The target was a DUF4259 domain-containing protein from Corynebacterium, with the sequence MSAWDEEIFSVEANVDFLDELDSLEEDEVEQAVIDAALLTANQNPASVSEDELLNGRAAATIVAIWAGAPFSAGEVADTYPFIRNRPATVSDEAVEAATAVLEGVGEDEAGASLDQFLEALA

The starting design was a 77-residue minibinder with the sequence PSEAAILEAIRRRPPGRRSMLDRLLLFLDEQEARAAAGEPLPPSVERMLEQADARVAMYRRFAPKRDARERRRRRRR

In silico complex, binder last:
């Protein structure tokens, strides 16, 4: 069983998402991550595409890492440095959106250590 | 390009080819229309709409890069 962050960052939809983020300016990346979490948090789960849901989960995981979560996906963070480059502040709104997204992950979908990311957001 | 032209271009993309930023702009346009029709919006969505110009500006910088990559892929021969 892979760690949650290793698993969520490795799916094809999220490789594409991380590449999209990597093409942005550093200050734009922070906002884009928060927006992806907000987008997922503010839509009806039944109407969200699988790729959109996966992008939102990856974004929420990045917010948790910025908030201090320990993470296992070191190779991914080396490839996409914005994952570990914390912004000066992580807003309460970003934290709330990320929490809502990760709390929506069912037990059958959760990888090992999902709780560590939720703990960092609390 | 105008915001309307950007949104029309996104709508022409197949849904499976839309990026997160494509979907963000479509979402905000839909929420703006709902607000214009008198529907209340969640406070987090209202805050996103307050910054919509910044999102459009970010998209304008992103989309040419994505489009150029896609054109190069289609021209492989």
């Amino acid at each position: 069983m892979s760690a949650w962050d290793e698993e969520i960052f490795s799916v094809e939809a999220n490789v594409d998402f991380l590449d999209e983020l990597d093409s942005l300016e550093e200050d734009e990346v922070e906002q884009a991550v928060i927006d992806a979490a907000l987008l997922t948090a503010n839509q009806n789960p039944a109407s969200v595409s699988e790729d959109e849901l996966l992008n939102g989960r990856a974004a929420a995981t990045i917010v948790a890492i910025w908030a201090g979560a320990p993470f296992s996906a070191g190779e991914v963070a080396d490839t996409y440095p914005f994952i570990r480059n914390r912004p000066a502040t992580v807003s309460d709104e970003a934290v709330e959106a990320a929490t809502a997204v990760l709390e929506g992950v069912g037990e059958d979908e959760a990888g090992a250590s999902l709780d560590q990311f939720l703990e960092a957001l609390a | 390009p105008s915001e309307a032209a950007i949104l029309e271009a996104i709508r022409r993309r197949p849904p499976g080819r839309r990026s997160m930023l494509d979907r963000l702009l479509l979402f905000l346009d839909e929420q703006e229309a709902r607000a214009a029709a008198g529907e209340p919006l969640p406070p987090s969505v209202e805050r996103m709409l307050e910054q919509a110009d910044a999102r459009v500006a970010m998209y304008r910088r992103f989309a040419p890069k994505r489009d150029a990559r896609e054109r190069r892929r289609r021209r492989r021969r």

The site was largely helical and strongly acidic. The target's Glu20, Glu28, Asp35, Glu52 and Glu93 lay among nonpolar residues, including Phe17, Leu24, Ala32, Ala36, Leu38 and Leu39, and the amides of Asn42, Gln43 and Asn55. The binder faced this surface mainly with its second and third helices. All structures and binding effects described here were calculated, and none was measured.

The first candidate was M48I, and predicted binding deteriorated sharply relative to the starting design. Met48, in the binder's third helix, had rested against the target's Leu38, and isoleucine did too. Elsewhere, binder Leu21 lost a backbone hydrogen bond to target Glu20 and binder Phe27 left target Gln43, although binder Arg73 gained a salt bridge to target Asp16. A stiff, β-branched side chain may have seated the helix differently from flexible methionine. Met48 stayed.

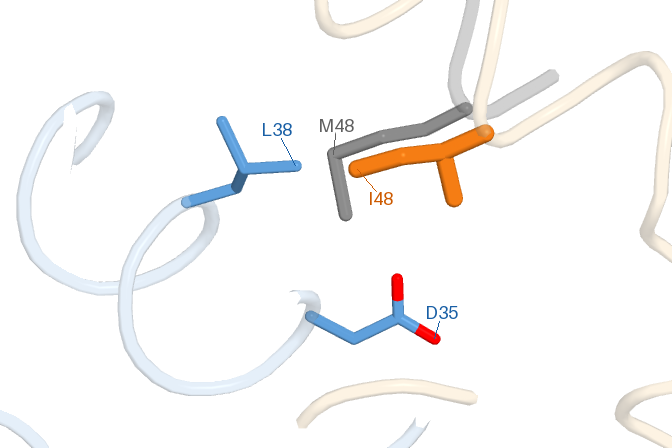
M48I beside the target's Asp35 and Leu38, with the old side chain in gray, the new one in orange and target residues in blue. Dashes in these pictures mark polar contacts in a single prediction; the text follows the consensus of the predictions, so the two can differ.

R23E+V45I+R47H seemed, in the model, to hurt binding. Arg23, in the binder's second helix, had formed a salt bridge with target Glu52 and a hydrogen bond with target Asn55; glutamate lost both and set like charges side by side. In the third helix, His47 reduced a salt bridge with target Glu93 to a hydrogen bond, while Ile45 touched target Asn42 as valine had. Poorer charge pairing was a plausible cause, but no single replacement could be blamed, and none was kept.

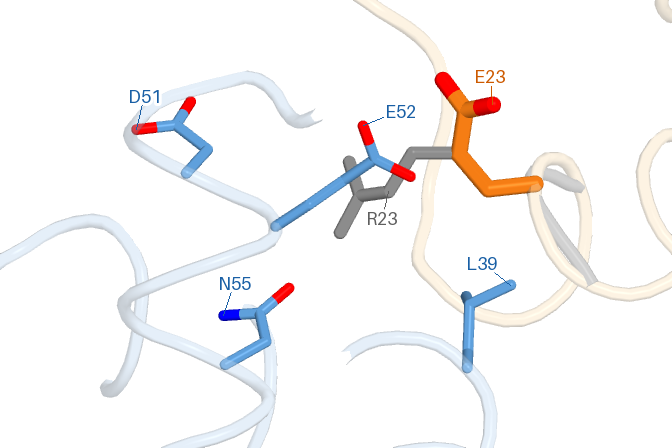
R23E with the target's Leu39, Asp51, Glu52 and Asn55.

For M20N, the computed verdict was a gain. Met20, in the binder's second helix, had lain against the target's Phe17, Ala32 and Ala36, with a backbone hydrogen bond to its Glu20. The smaller, polar asparagine retained only the Phe17 contact, and binder Ser19 also lost its hydrogen bond to Glu20. These losses did not explain the improvement. The candidate became the running best.

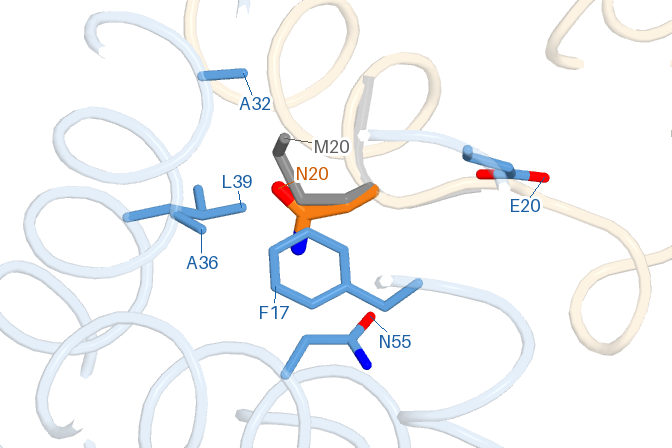
M20N with the target's Phe17, Glu20, Ala32, Ala36 and Asn55.

With M58R, predicted binding improved on the running best. Methionine at this third-helix position had been touching only the target's Glu28. Arginine lay along the target's Leu24, Glu28 and Ala32 and formed a salt bridge with its Asp35. A long hydrocarbon stem ending in a positive charge appeared well suited to a nonpolar patch bordered by acids. Binder Asn20 also acquired a hydrogen bond to target Asn55, while binder Arg55 lost contact with target Gln31. M58R was carried forward.

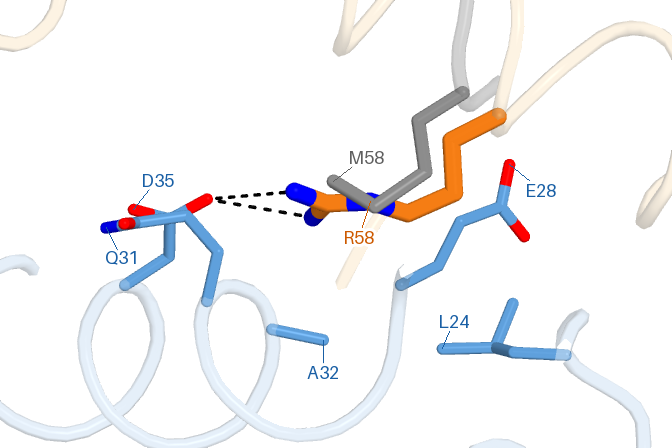
M58R with the target's Leu24, Glu28, Ala32 and Asp35.

R23T looked neutral for modelled binding. Threonine gave up the arginine's bonds to the target's Glu52 and Asn55 and settled against its Leu39. Either the new nonpolar contact compensated, or the salt bridge had been worth little, as is common for ion pairs exposed to water. The running best was unchanged.

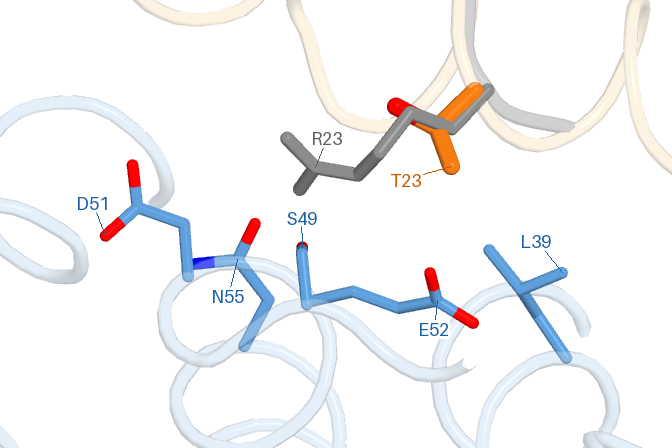
R23T with the target's Leu39, Glu52 and Asn55.

The verdict on R58K was a large predicted loss. Lysine preserved the charge and still touched the target's Leu24 and Glu28, but it lacked the contact with Ala32 and the salt bridge to Asp35. A new bridge from binder Arg23 to target Asp51 did not make up the difference. The position apparently depended on arginine's reach and broad guanidinium group more than on charge alone, and Arg58 stayed.

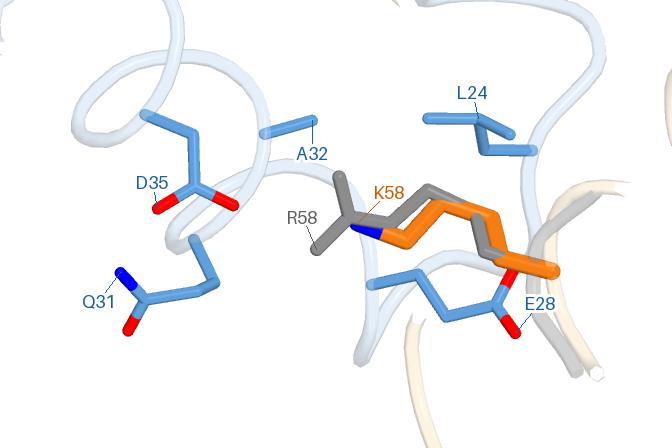
R58K with the target's Leu24, Glu28, Ala32 and Asp35.

Under S19T+R23M+F27W, predicted binding strengthened. In the loop before the binder's second helix, Thr19 leaned on target Glu20, which serine had only grazed. Met23 exchanged arginine's polar bonds for packing against target Asp51 and Glu52. Trp27, a turn further along, kept phenylalanine's contacts with target Leu39 and Gln43 and extended its larger ring to Asn42. Binder Asn20 also packed against target Ala36 and Asn55, and binder Phe62 against target Ser23. Broader surface contact probably helped, though the credit could not be divided. All three replacements entered the running best.

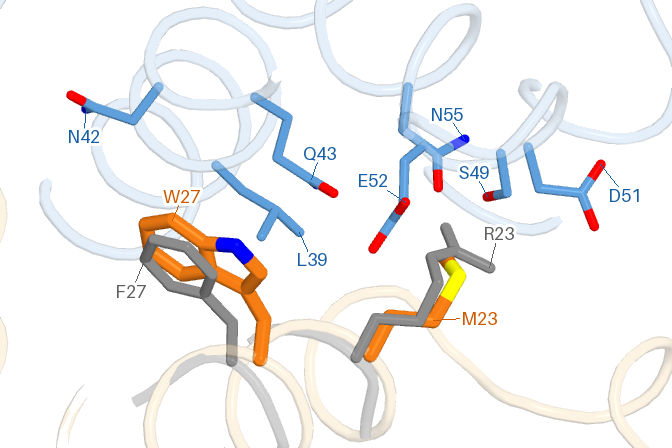
R23M+F27W with the target's Leu39, Asn42, Gln43, Asp51 and Glu52.

N20F appeared to weaken binding in the calculations. Phenylalanine covered the target's Phe17, Ala32, Asp35 and Ala36 but surrendered asparagine's packing and hydrogen bond with its Asn55. Binder Thr19 and Leu21 engaged target Glu20 more closely, while binder Lys65 and Arg69 lost their bonds to target Glu25 and Ser23. Since asparagine had also outperformed methionine, this position seemed to prefer a compact polar residue to a bulky nonpolar one. Asn20 was retained.

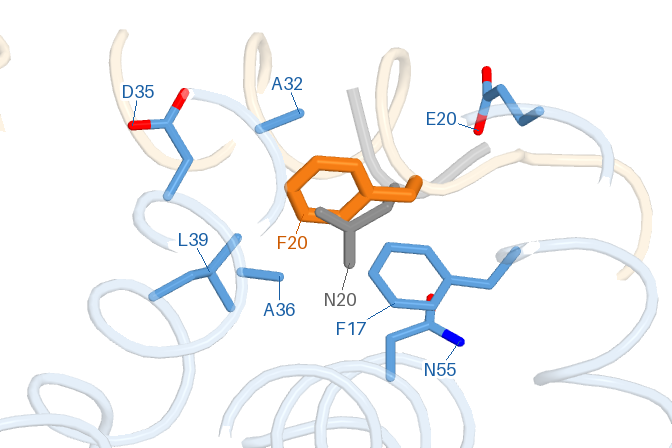
N20F with the target's Phe17, Ala32, Asp35, Ala36 and Asn55.

S44A was judged neutral for predicted binding. In the running best, this third-helix serine merely brushed the target's Leu38, Asn42 and Glu93, and alanine made similarly faint contact with Leu38 and Glu93. The hydroxyl seemed dispensable, but removing it brought no advantage, so serine stayed.

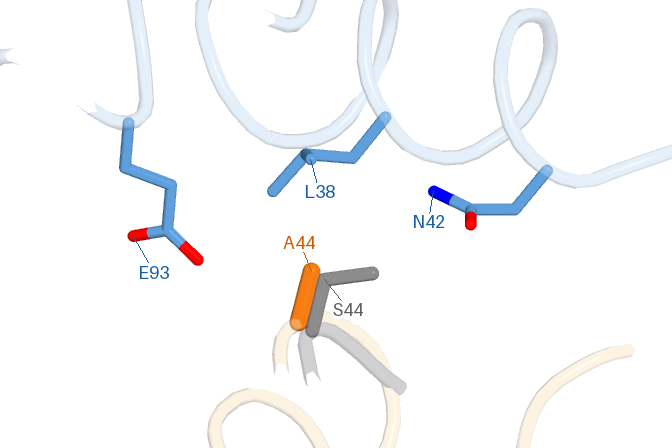
S44A with the target's Leu38, Asn42 and Glu93.

With F62H, modelled binding persisted essentially unchanged. Phe62, in the binder's third helix, had lain across the target's Glu20, Ser23 and Leu24. Histidine kept the Leu24 contact and both touched and hydrogen-bonded to target Glu28, perhaps an even trade. Binder Lys65 and Arg69 again lost their bonds to target Glu25 and Ser23, which suggested that those bonds contributed little. The replacement was not adopted.

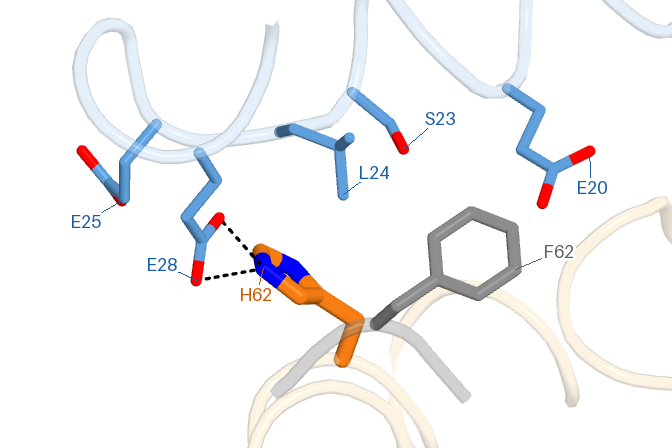
F62H with the target's Glu20, Ser23, Leu24 and Glu28.

S44W seemed to do severe harm to computed binding. Tryptophan reached the target's Asn42, but binder Trp27 lost its own contact there, binder Met48 parted from target Leu38, and binder Asn20 from target Ala36. As serine and alanine had both been accommodated, the likely explanation was that the bulky ring wedged the surfaces apart. The candidate was set aside.

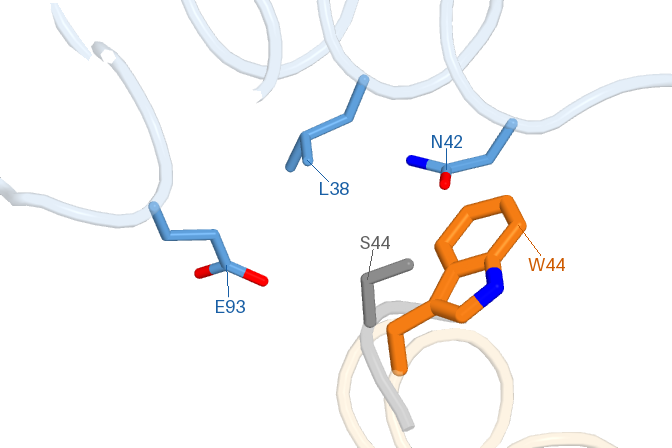
S44W with the target's Leu38, Asn42 and Glu93.

For E46V, the predicted verdict was neutral. Neither glutamate nor valine at this third-helix position made lasting contact with the target. Removing a negative charge away from the contact surface apparently mattered little, even with so acidic a partner, and Glu46 remained.

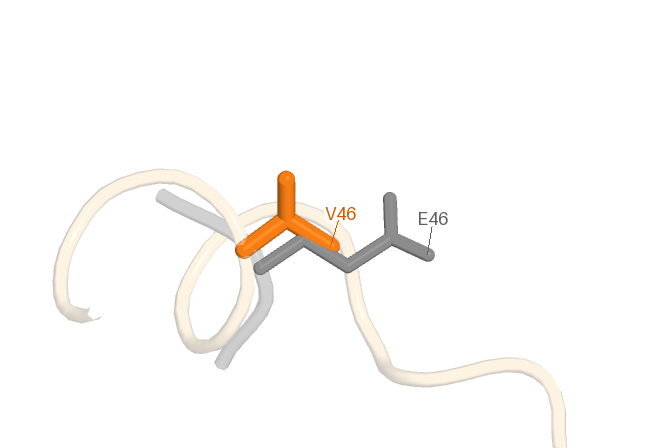
E46V, with no target residue near enough to be drawn.

P40D left predicted binding level with the running best. The position lay in the loop between the binder's second and third helices, where neither proline nor aspartate steadily engaged the target. Binder Arg69 lost its hydrogen bond to target Ser23, again without evident cost. Proline was kept.

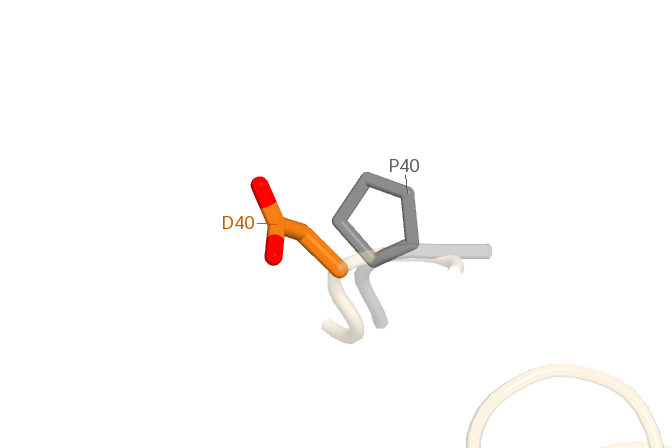
P40D, with no target residue close enough to appear.

N20F+S44A+F62A appeared to lower modelled binding. Phe20 once more traded the target's Asn55 for its Ala32 and Asp35, and Ala44 stayed at the margin of the interface. Ala62 gave up the ring's packing and scarcely reached target Leu24. N20F alone had been unfavorable and S44A neutral, so the first could have accounted for the result, leaving the effect of F62A unresolved. None was carried forward.

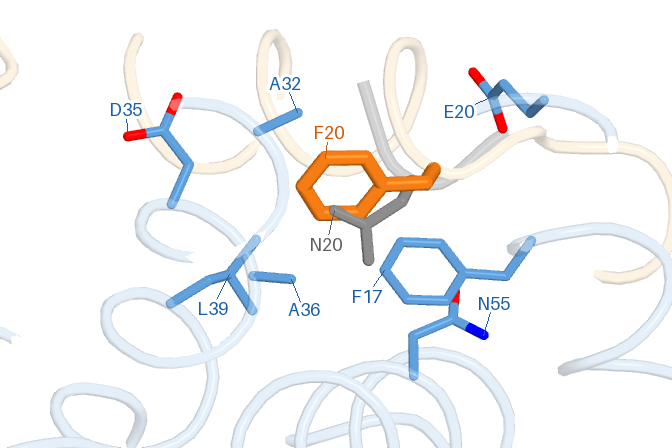
N20F with the target's Phe17, Glu20, Ala32, Asp35 and Asn55.

The computed verdict on M48E was a heavy loss. No reliable bound arrangement emerged, so the new contacts could not be read. Glutamate would have placed a negative charge where methionine met the target's Leu38, near its Asp35, probably incurring both repulsion and the cost of shedding water. Together with M48I, this suggested that both shape and nonpolar character mattered. Met48 stayed.

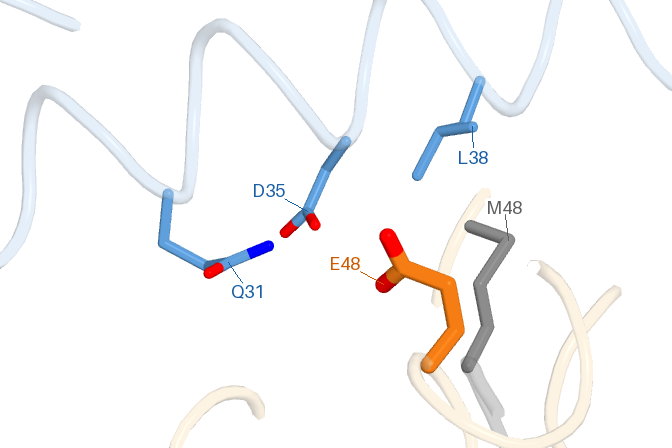
M48E with the target's Gln31, Asp35 and Leu38.

With R73K, predicted binding held steady. Arg73, near the end of the binder's third helix, had only skimmed the target's Asp16 and Asp19, and lysine made no persistent contact. The exchange that had been costly at position 58 thus passed unnoticed at the periphery, presumably because there was little to lose. It was not kept.

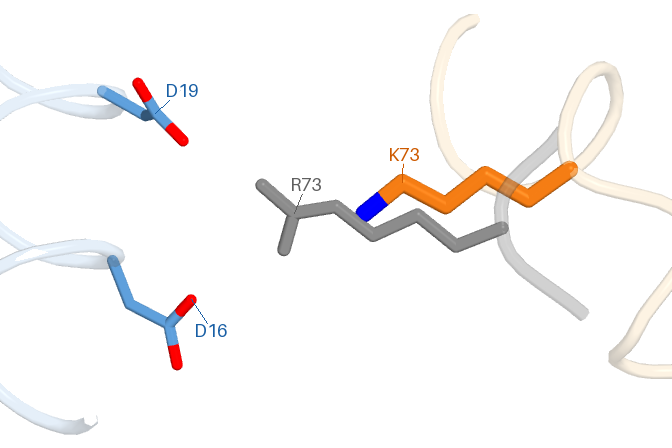
R73K with the target's Asp16 and Asp19.

The best design overall carried S19T+M20N+R23M+F27W+M58R. It was predicted to bind far better than the starting design, through a confidently modelled interface, and its sequence was PSEAAILEAIRRRPPGRRTNLDMLLLWLDEQEARAAAGEPLPPSVERMLEQADARVARYRRFAPKRDARERRRRRRR

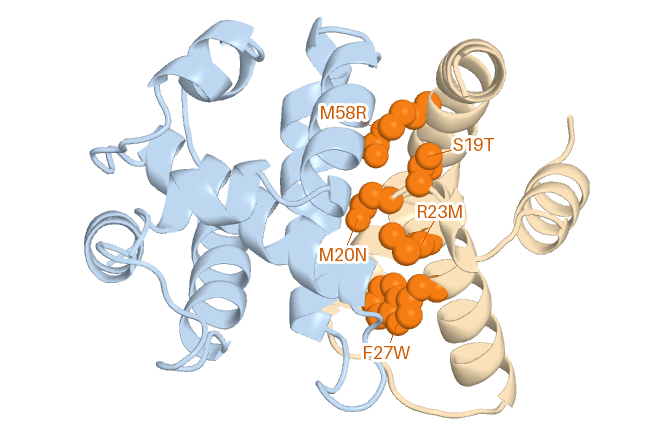
The final complex, with the target in pale blue, the binder in pale orange and the side chains that differ from the start as orange spheres.

The predictions favored a binder with arginine at position 58, spanning the target's Leu24 and Ala32 to pair with Asp35, and methionine at 48 against the target's Leu38. They preferred compact, polar asparagine at 20, between the target's Phe17 and Asn55, and a small residue at 44. Thr19, Met23 and Trp27 were favored as a group, with position 23 needing no positive charge, while 62 accepted either phenylalanine or histidine. Binder Arg47, Arg55 and Arg61 paired with target Glu93, Asp35 and Glu28, respectively, though none was tested alone. The choices to avoid were lysine at 58, isoleucine or glutamate at 48, bulky nonpolar residues at 20, tryptophan at 44 and, less certainly, an acid at 23 facing the target's Glu52.